Engineer: The target is a prolyl 4-hydroxylase alpha subunit Fe(2+) 2OG dioxygenase domain-containing protein from Pseudomonadota.

Its sequence: MEYKYKEIKNFLPKEQFKSLQDLIFSNTFPWFFQPHQTKDDGYFMSHNFFYNNKPNSIFYEDYIVSIIQKLKVNMVSEVRANLLFKTKKHIQSEFHVDKPFYCKTALLYVNTNNGHTLLKNKIKIKAEENKLLIIDTKTPHAAVSQTDKDRRIVINFNYL

The starting nanobody, numbered sequentially along the chain: QVQLVESGGGLVQAGGSLRLSCAASGATSSINAYTWFRQAPGKEREFVAAVNVFSGRTTYLPSVKGRFTISRDNAKNTVYLQMSSLKPEDTAVYYCGGGRLFGRTDPSYVSYWGQGTQVTVSS

Structure prediction before any mutation:
């Protein structure tokens, strides 16, 4: 099966993106420890904005709903920010799909770093701030950690 | 740091109009909502109006709805409170506030405050 993807640079208006970036990098933004997501044994932090058919963050209404509207979403399954820590060399996570059912997955890169998203067909998607990656229907992907920034942050949107 | 500077206060007759301004400067990316509060002598700060920076949504204290209008000029990074049909009960120091959350009437959600501007409505 041929994997389809789309990249949209400068996805959000500049002022809106900077406001979102400021929130997520602030000392008051809550992060929750995750022991690992796959077999890759990587620890990471997450912040869940929306899960189980309800908002899970006080920031959902003011920061995320407008992004969902711009994506023209029919139904939101999950919105989650993931934070990967700096490593001494690039470390690839295990390939995965986000949901067991057919949906759209959009990745909004919050900060520029030398990590990337790897698609199973060997395509590398650079981590460039305010870029949106849309992957269609069950595209396996992996995160590759950064060596140049303390944090690599991506907001995952899973929707129909 | 963020600075908020109010202006436009003064003395006005009942039934009159006044426009308050709040100029925002500094690292304003931490502000997603601008809010006006007011404080009469011996009272606590009372929510008046708020505007969401990106959606443009507004909300108002019920007693001022229809008389006051909050707006924002993106180019000047300035928030306005247009007040009309002013009443003596509107007499207060008016404060501009900025914070991350829209529509919160509790002043504890405000991250940045201006110095205030006096509005006095005479009968």
């Amino acid at each position: 099966m041929e994997y389809k993807y789309k990249e949209i640079k400068n996805f959000l208006p500049k002022e809106q993106f900077k406001s979102l970036q400021d929130l997520i990098f602030s000392n008051t933004f809550p992060w929750f420890f995750q022991p690992h997501q796959t077999k890759d044994d990587g620890y990471f932090m997450s912040h869940n904005f929306f899960y189980n058919n309800k908002p899970n963050s006080i920031f959902y209404e003011d920061y995320i709903v407008s992004i969902i509207q711009k994506l023209k979403v029919n139904m939101v399954s999950e919105v989650r920010a993931n934070l990967l820590f700096k490593t001494k060399k690039h470390i690839q996570s295990e390939f995965h799909v986000d949901k067991p059912f057919y949906c759209k997955t959009a990745l909004l890169y919050v900060n520029t770093n030398n990590g990337h998203t790897l698609l199973k067909n060997k395509i590398k998607i650079k981590a460039e701030e305010n870029k949106l990656l849309i992957i269609d229907t069950k595209t396996p992907h992996a995160a590759v950690s950064q060596t140049d920034k303390d944090r690599r942050i991506v907001i995952n949107f899973n929707y129909l | 740091q963020v600075q908020l500077v109010e202006s436009g206060g003064g003395l006005v007759q009942a039934g009159g109009s006044l426009r308050l301004s709040c100029a925002a400067s500094g690292a304003t990316s931490s502000i997603n909502a601008y809010t006006w509060f007011r404080q009469a002598p011996g009272k606590e700060r009372e929510f008046v109006a708020a505007v969401n920076v990106f959606s443009g949504r507004t909300t108002y204290l019920p007693s001022v709805k229809g008389r006051f209008t909050i707006s924002r000029d993106n180019a000047k990074n300035t928030v306005y409170l247009q007040m009309s049909s002013l009443k003596p009960e509107d007499t207060a120091v008016y404060y501009c506030g900025g914070g991350r959350l829209f529509g919160r009437t509790d002043p504890s959600y405000v991250s940045y405050w201006g110095q205030g501007t006096q509005v006095t409505v005479s009968s």

Analyst: Every structure and binding effect here is a computed prediction, not a measurement.

Engineer: Round 1 is F102->N, in the binder's CDR3 loop. F102 has a backbone hydrogen bond to the target's D62. What happens?

Analyst: The mutation is predicted to destabilize the complex, so the starting sequence remains the working design. The variant has no reliable pose. A backbone bond needs no particular side chain, so that contact alone doesn't explain the result.

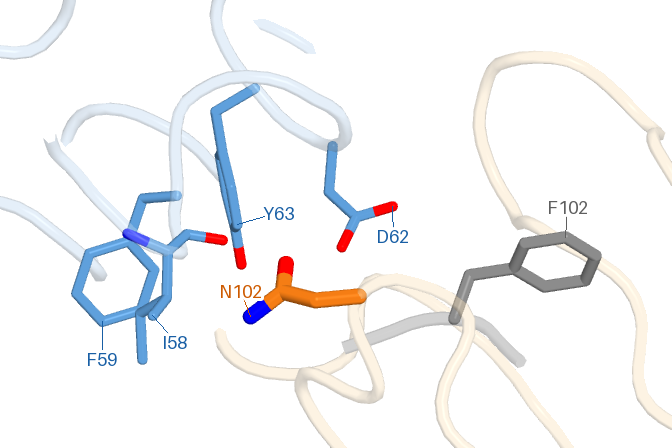
F102->N overlaid on the earlier pose, with the old side chain gray, the new one orange, and target residues I58, F59, D62 and Y63 blue. Dashes in these pictures mark polar contacts in a single prediction; only those that persist from model to model count as bonds in the text.

Engineer: Round 2 is N52->E in CDR2, where the asparagine only grazes the target's D62.

Analyst: The modelled interface deteriorates sharply, and the binder's placement becomes uncertain. Glutamate would bring a negative charge close to the target's acidic E61 and D62, so repulsion is a likely cause. N52 stays.

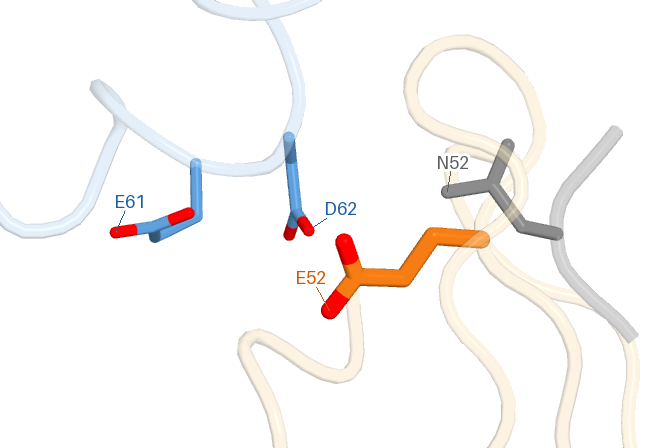
N52->E beside target residues E61 and D62.

Engineer: In CDR3, R100 forms a salt bridge with the target's D22 and rests against its L23. What does R100->G do in round 3?

Analyst: It is expected to reduce affinity greatly, and no dependable pose emerges. Glycine offers neither a charge for D22 nor a carbon chain for L23, and it may also loosen the loop.

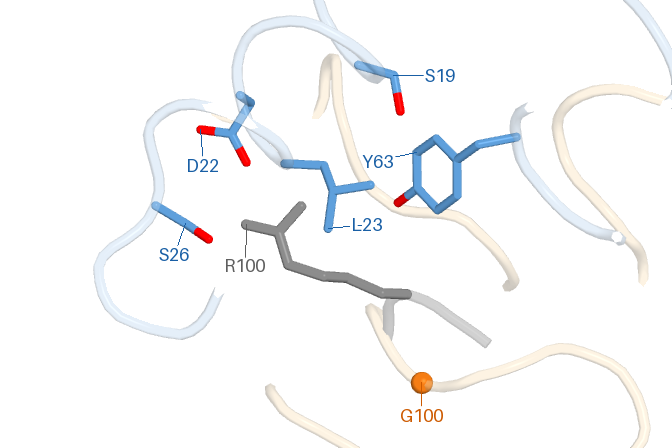
R100->G superimposed on the earlier pose, near target residues D22, L23 and Y63.

Engineer: Round 4 pairs S30->H in CDR1 with R100->N. S30 just brushes the target's D22, the salt-bridge partner of R100.

Analyst: Together they are predicted to destabilize the complex severely, leaving the contacts unclear. Losing the arginine's charge is a plausible cause, though this round cannot separate the two mutations. Neither is kept.

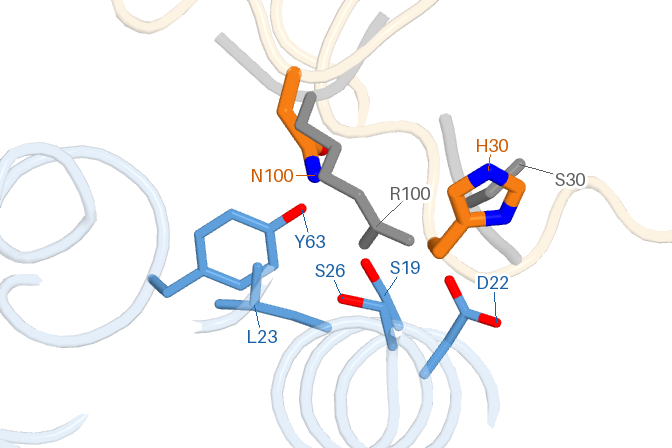
S30->H and R100->N laid over the earlier pose, with target residues S19, D22 and L23.

Engineer: Round 5 makes R100->N alone, again replacing the side chain that meets the target's D22 and L23.

Analyst: Expected affinity falls steeply, with no trustworthy pose, so this mutation is damaging even without the histidine. Asparagine can form hydrogen bonds, but it is neutral and probably too short to stand in for arginine.

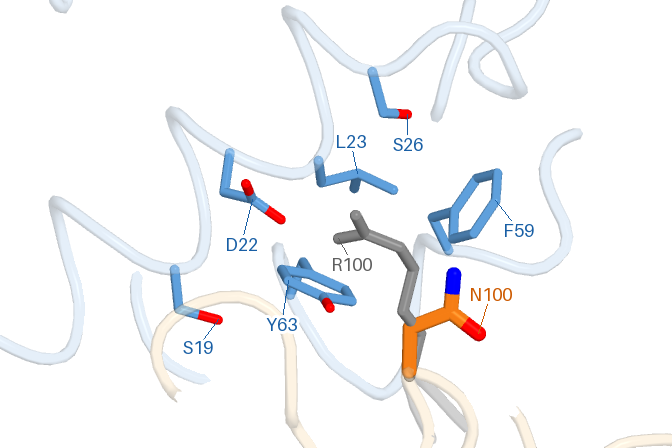
R100->N placed on the earlier pose, among target residues D22, L23, F59 and Y63.

Engineer: What about R100->Y in round 6, facing the same D22 and L23?

Analyst: The modelled interface deteriorates badly, and the binder finds no clear position. Tyrosine has bulk and a hydroxyl group but no positive charge, which suggests that filling the space is not enough.

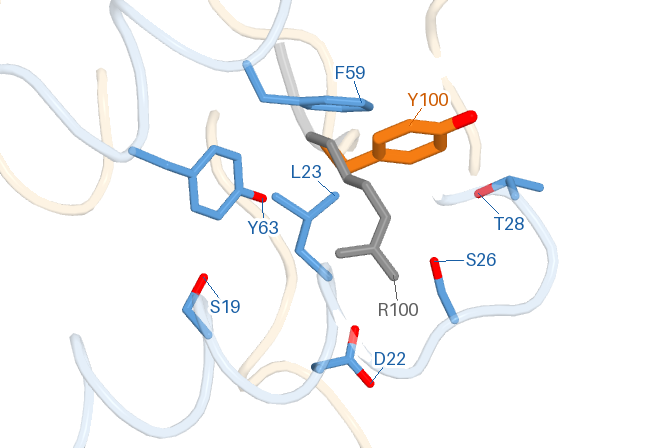
R100->Y overlaid on the earlier pose, with target residues D22, L23, F59 and Y63.

Engineer: Round 7 is S30->V, at the serine that lightly touches the target's D22.

Analyst: This is expected to reduce affinity, so S30 stays. The new contacts are uncertain. A branched, nonpolar side chain may be a poorer neighbour for a carboxylate than serine's small hydroxyl.

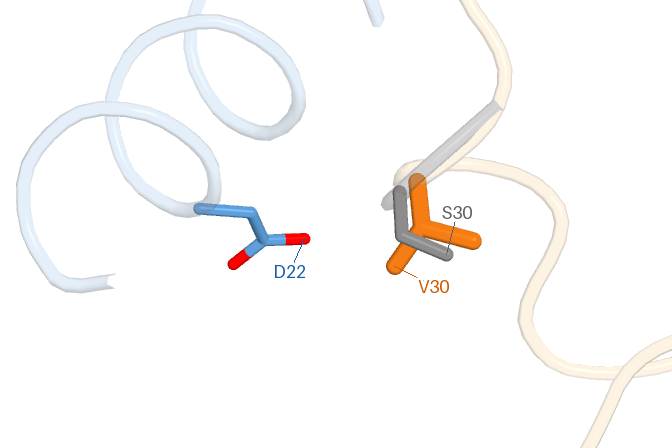
S30->V next to target residue D22.

Engineer: L101 in CDR3 lies against the target's F59. How does L101->V fare in round 8?

Analyst: It is predicted to destabilize the complex and gives no firm pose. Valine is still hydrophobic but is one carbon shorter, so it may not reach the aromatic ring as well. The leucine remains.

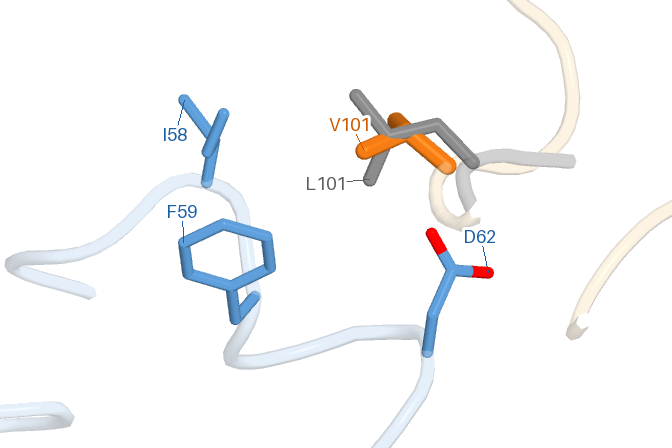
L101->V with target residues I58, F59 and D62.

Engineer: Round 9 is R100->K, at the salt bridge to the target's D22 and the contact with L23.

Analyst: The modelled interface deteriorates, though less than with glycine, asparagine or tyrosine. The pose is unresolved, but the pattern suggests that positive charge does part of the job, while arginine's reach and flat, hydrogen-bonding guanidinium group do the rest.

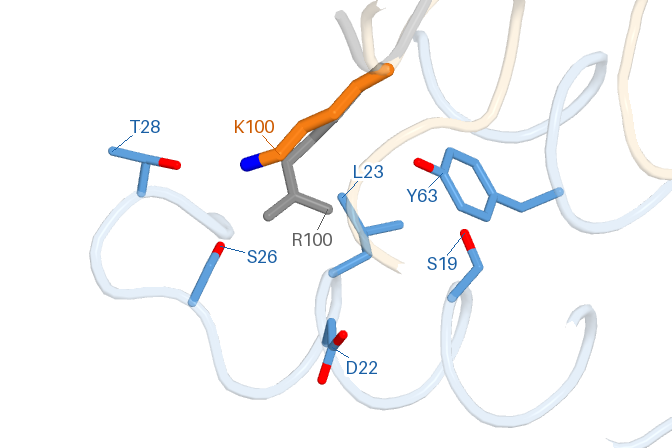
R100->K near target residues D22, L23 and Y63.

Engineer: Round 10 combines S29->Y and S30->R in CDR1. S29 sits against the target's K18 and has a backbone hydrogen bond to S19, while S30 hardly reaches D22.

Analyst: The pair is expected to enhance affinity, and both enter the working design. Y29 keeps the serine's contacts and also lies against D22, while R30 presses on D22 and forms a salt bridge with it. Broader packing and charge pairing could each help, but their shares are unknown.

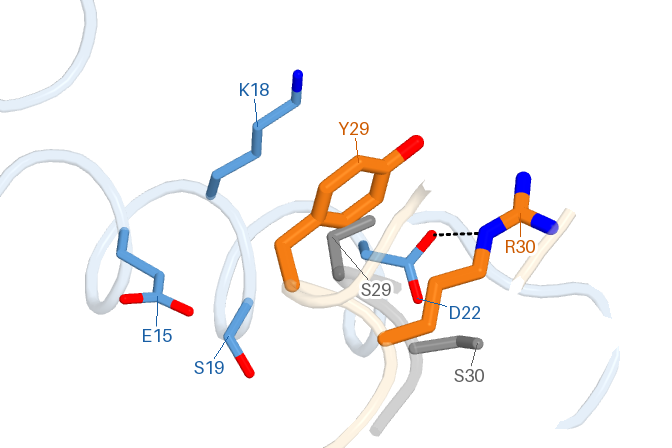
S29->Y and S30->R with target residues E15, K18, S19 and D22.

Engineer: In this working design, R100 bridges to the target's D22 and contacts both L23 and Y63. Round 11 is R100->M.

Analyst: That is predicted to destabilize the complex strongly, and no convincing pose results. Methionine resembles arginine's long nonpolar stem without its charged tip, so packing alone seems insufficient, even with the binder's R30 present.

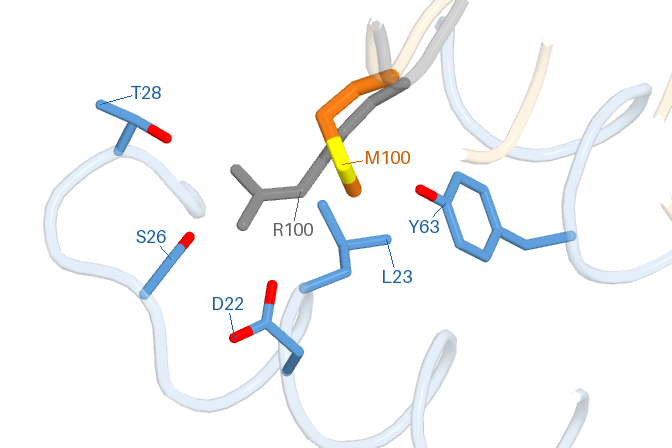
R100->M superimposed on the earlier pose, beside target residues D22, L23 and Y63.

Engineer: Round 12 makes Y29->T and R100->L. On the target, Y29 touches K18, S19 and D22, and R100 touches D22, L23 and Y63.

Analyst: Expected affinity drops a long way, and neither mutation is kept. The contacts can't be assigned. Leucine cannot form a salt bridge and threonine has less surface than tyrosine. Earlier rounds make position 100 the likelier culprit, but both may contribute.

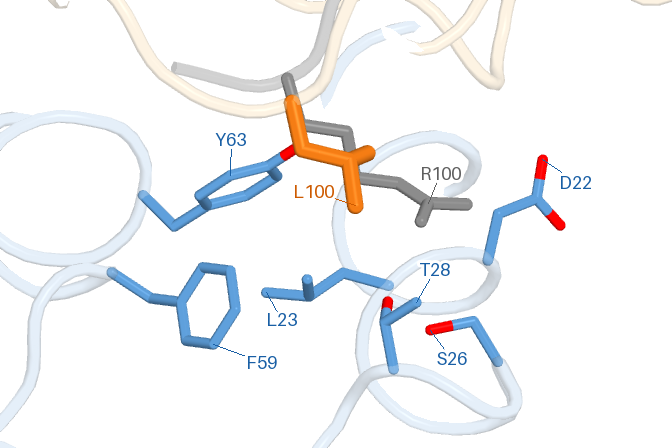
R100->L with target residues D22, L23, F59 and Y63.

Engineer: Round 13 changes CDR2 with N52->R and F54->E. N52 now hydrogen-bonds to the target's D62, and F54 lies across E15, Q16 and S19 on a target helix.

Analyst: The modelled interface deteriorates greatly, with no settled pose, so both are dropped. Glutamate swaps an aromatic face for a negative charge near E15, and arginine may be too large for the asparagine's place. Either could be responsible.

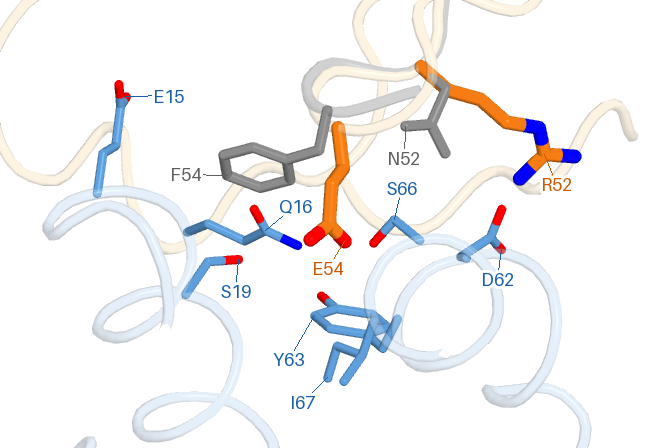
N52->R and F54->E laid over the earlier pose, with target residues E15, Q16, S19 and D62.

Engineer: Round 14 is R100->D with F102->A. The arginine engages the target's D22, L23 and Y63, and F102 has its backbone bond to D62.

Analyst: These are predicted to destabilize the complex heavily, and the working design is unchanged. No pose is credible. Aspartate would face D22 with a like charge, probably turning attraction into repulsion. The alanine's own effect is not isolated.

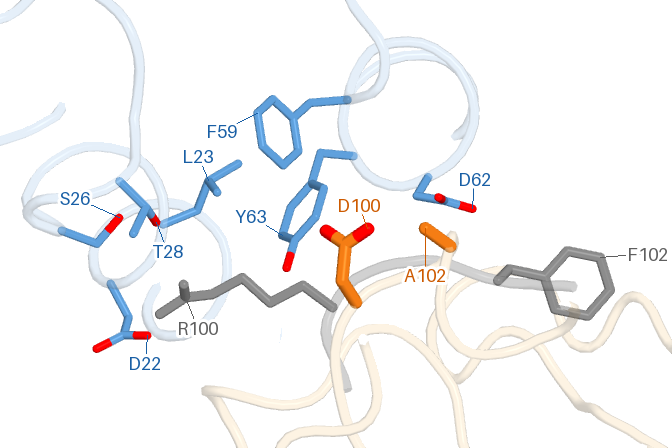
R100->D and F102->A placed on the earlier pose, near target residues D22, L23, D62 and Y63.

Engineer: Round 15 is Y29->R. The tyrosine rests on the target's K18 and D22, with a backbone bond to S19. What follows?

Analyst: The mutation is expected to reduce affinity, so Y29 stays. R29 keeps the S19 bond and the D22 packing and adds a salt bridge to D22, and the binder's R100 also settles against D22. However, the K18 contact disappears, as does a salt bridge from the binder's R57 to the target's E61. With R30 and R100 already nearby, another positive charge may add too little to offset those losses.

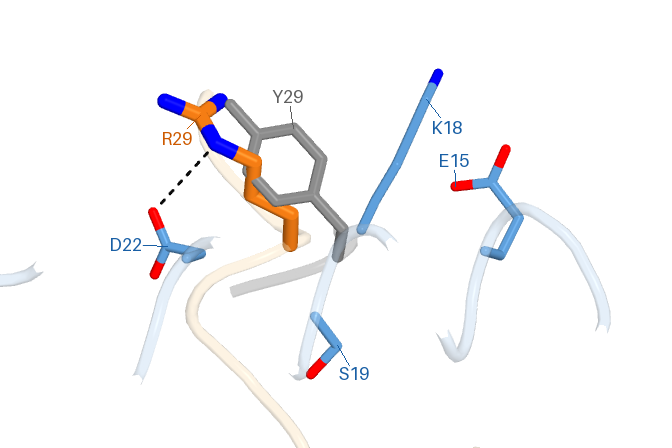
Y29->R among target residues E15, K18, S19 and D22.

Engineer: Round 16 is V53->R in CDR2, where the valine has no lasting contact with the target.

Analyst: The modelled interface improves, and R53 joins the working design. It lies against the target's E15 and forms a salt bridge with it. The binder's T28 and the backbone of Y29 also gain hydrogen bonds to E15, and N52 gains one to the backbone of the target's D62. The long side chain apparently reaches an acid that lacked a charged partner on the binder, which may help seat both loops.

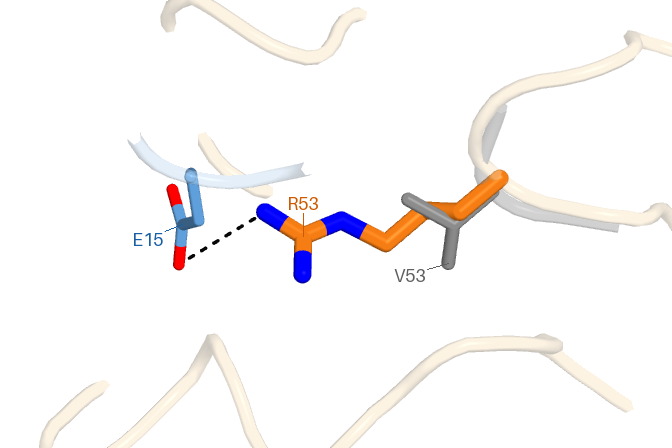
V53->R beside target residue E15.

Engineer: L101 now nestles against the target's I58, F59 and D62. What does L101->K do in round 17?

Analyst: It is predicted to destabilize the complex, so L101 is retained. Lysine makes only glancing contact with those residues, despite the charge on D62. Taken with the valine result, this suggests a need for both nonpolar character and leucine's reach.

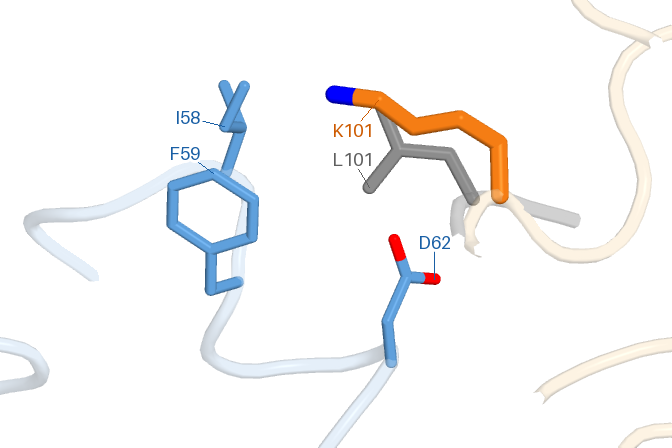
L101->K facing target residues I58, F59 and D62.

Engineer: Round 18 applies F102->N to the current working design, in which F102 only skims the target's D62.

Analyst: Here it is expected to enhance affinity, and it is kept. N102 makes a backbone hydrogen bond to D62, which also gains a hydrogen bond from the binder's N52 and a salt bridge from its R57. In round 1 the same mutation was unfavorable, but F102 then had the backbone bond already. The intervening mutations may have shifted the fit so that a smaller, polar residue lets the loops close around D62.

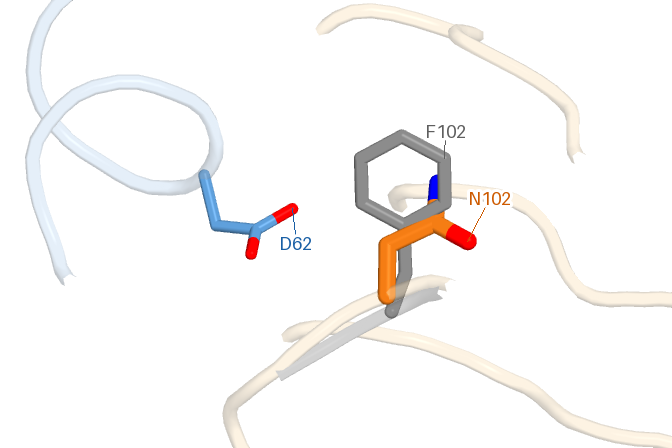
F102->N next to target residue D62.

Engineer: Which design comes out best overall?

Analyst: The one carrying S29->Y, S30->R, V53->R and F102->N. Its modelled interface is greatly improved over the start and is predicted with confidence.

Its sequence: QVQLVESGGGLVQAGGSLRLSCAASGATYRINAYTWFRQAPGKEREFVAAVNRFSGRTTYLPSVKGRFTISRDNAKNTVYLQMSSLKPEDTAVYYCGGGRLNGRTDPSYVSYWGQGTQVTVSS

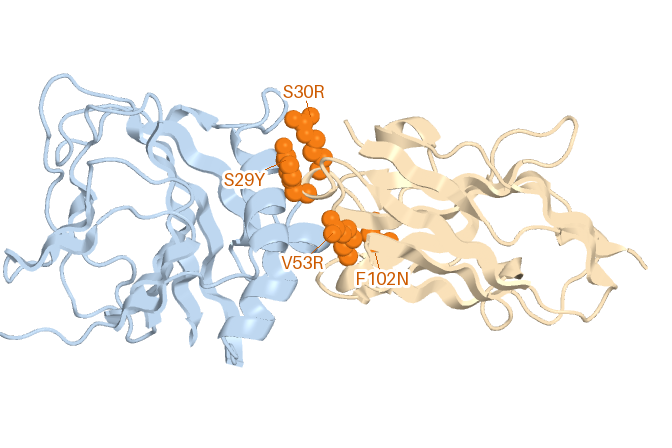
The whole final complex, with the target pale blue, the binder pale orange and the side chains that differ from the start as orange spheres.

Engineer: So what does this target want from a binder?

Analyst: The predictions favor well-placed partners for its acidic E15, D22 and D62. The clearest preference is arginine at binder position 100, pairing with D22 and lying against L23 and Y63. Arginine at 53 serves E15, supported by hydrogen bonds from the binder's T28 and Y29. The target's D62 takes a salt bridge from R57 and hydrogen bonds from N32, N52 and N102, though the benefit of N102 depends on the rest of the design.

Around these polar contacts, the models favor leucine at 101 against the target's I58 and F59, and aromatic residues at 29 and 54 along the helix running from E15 to D22. R30 arrives together with Y29, but its salt bridge is not among the final contacts, so its own value is uncertain.

The predictions argue against replacing R100, even with lysine, placing acidic side chains near the target's own, putting valine at 30, and shortening or charging L101. Nor do they favor positive charge everywhere: it helps at 53, where it adds a new contact, but not at 29 or 101, where it costs existing packing.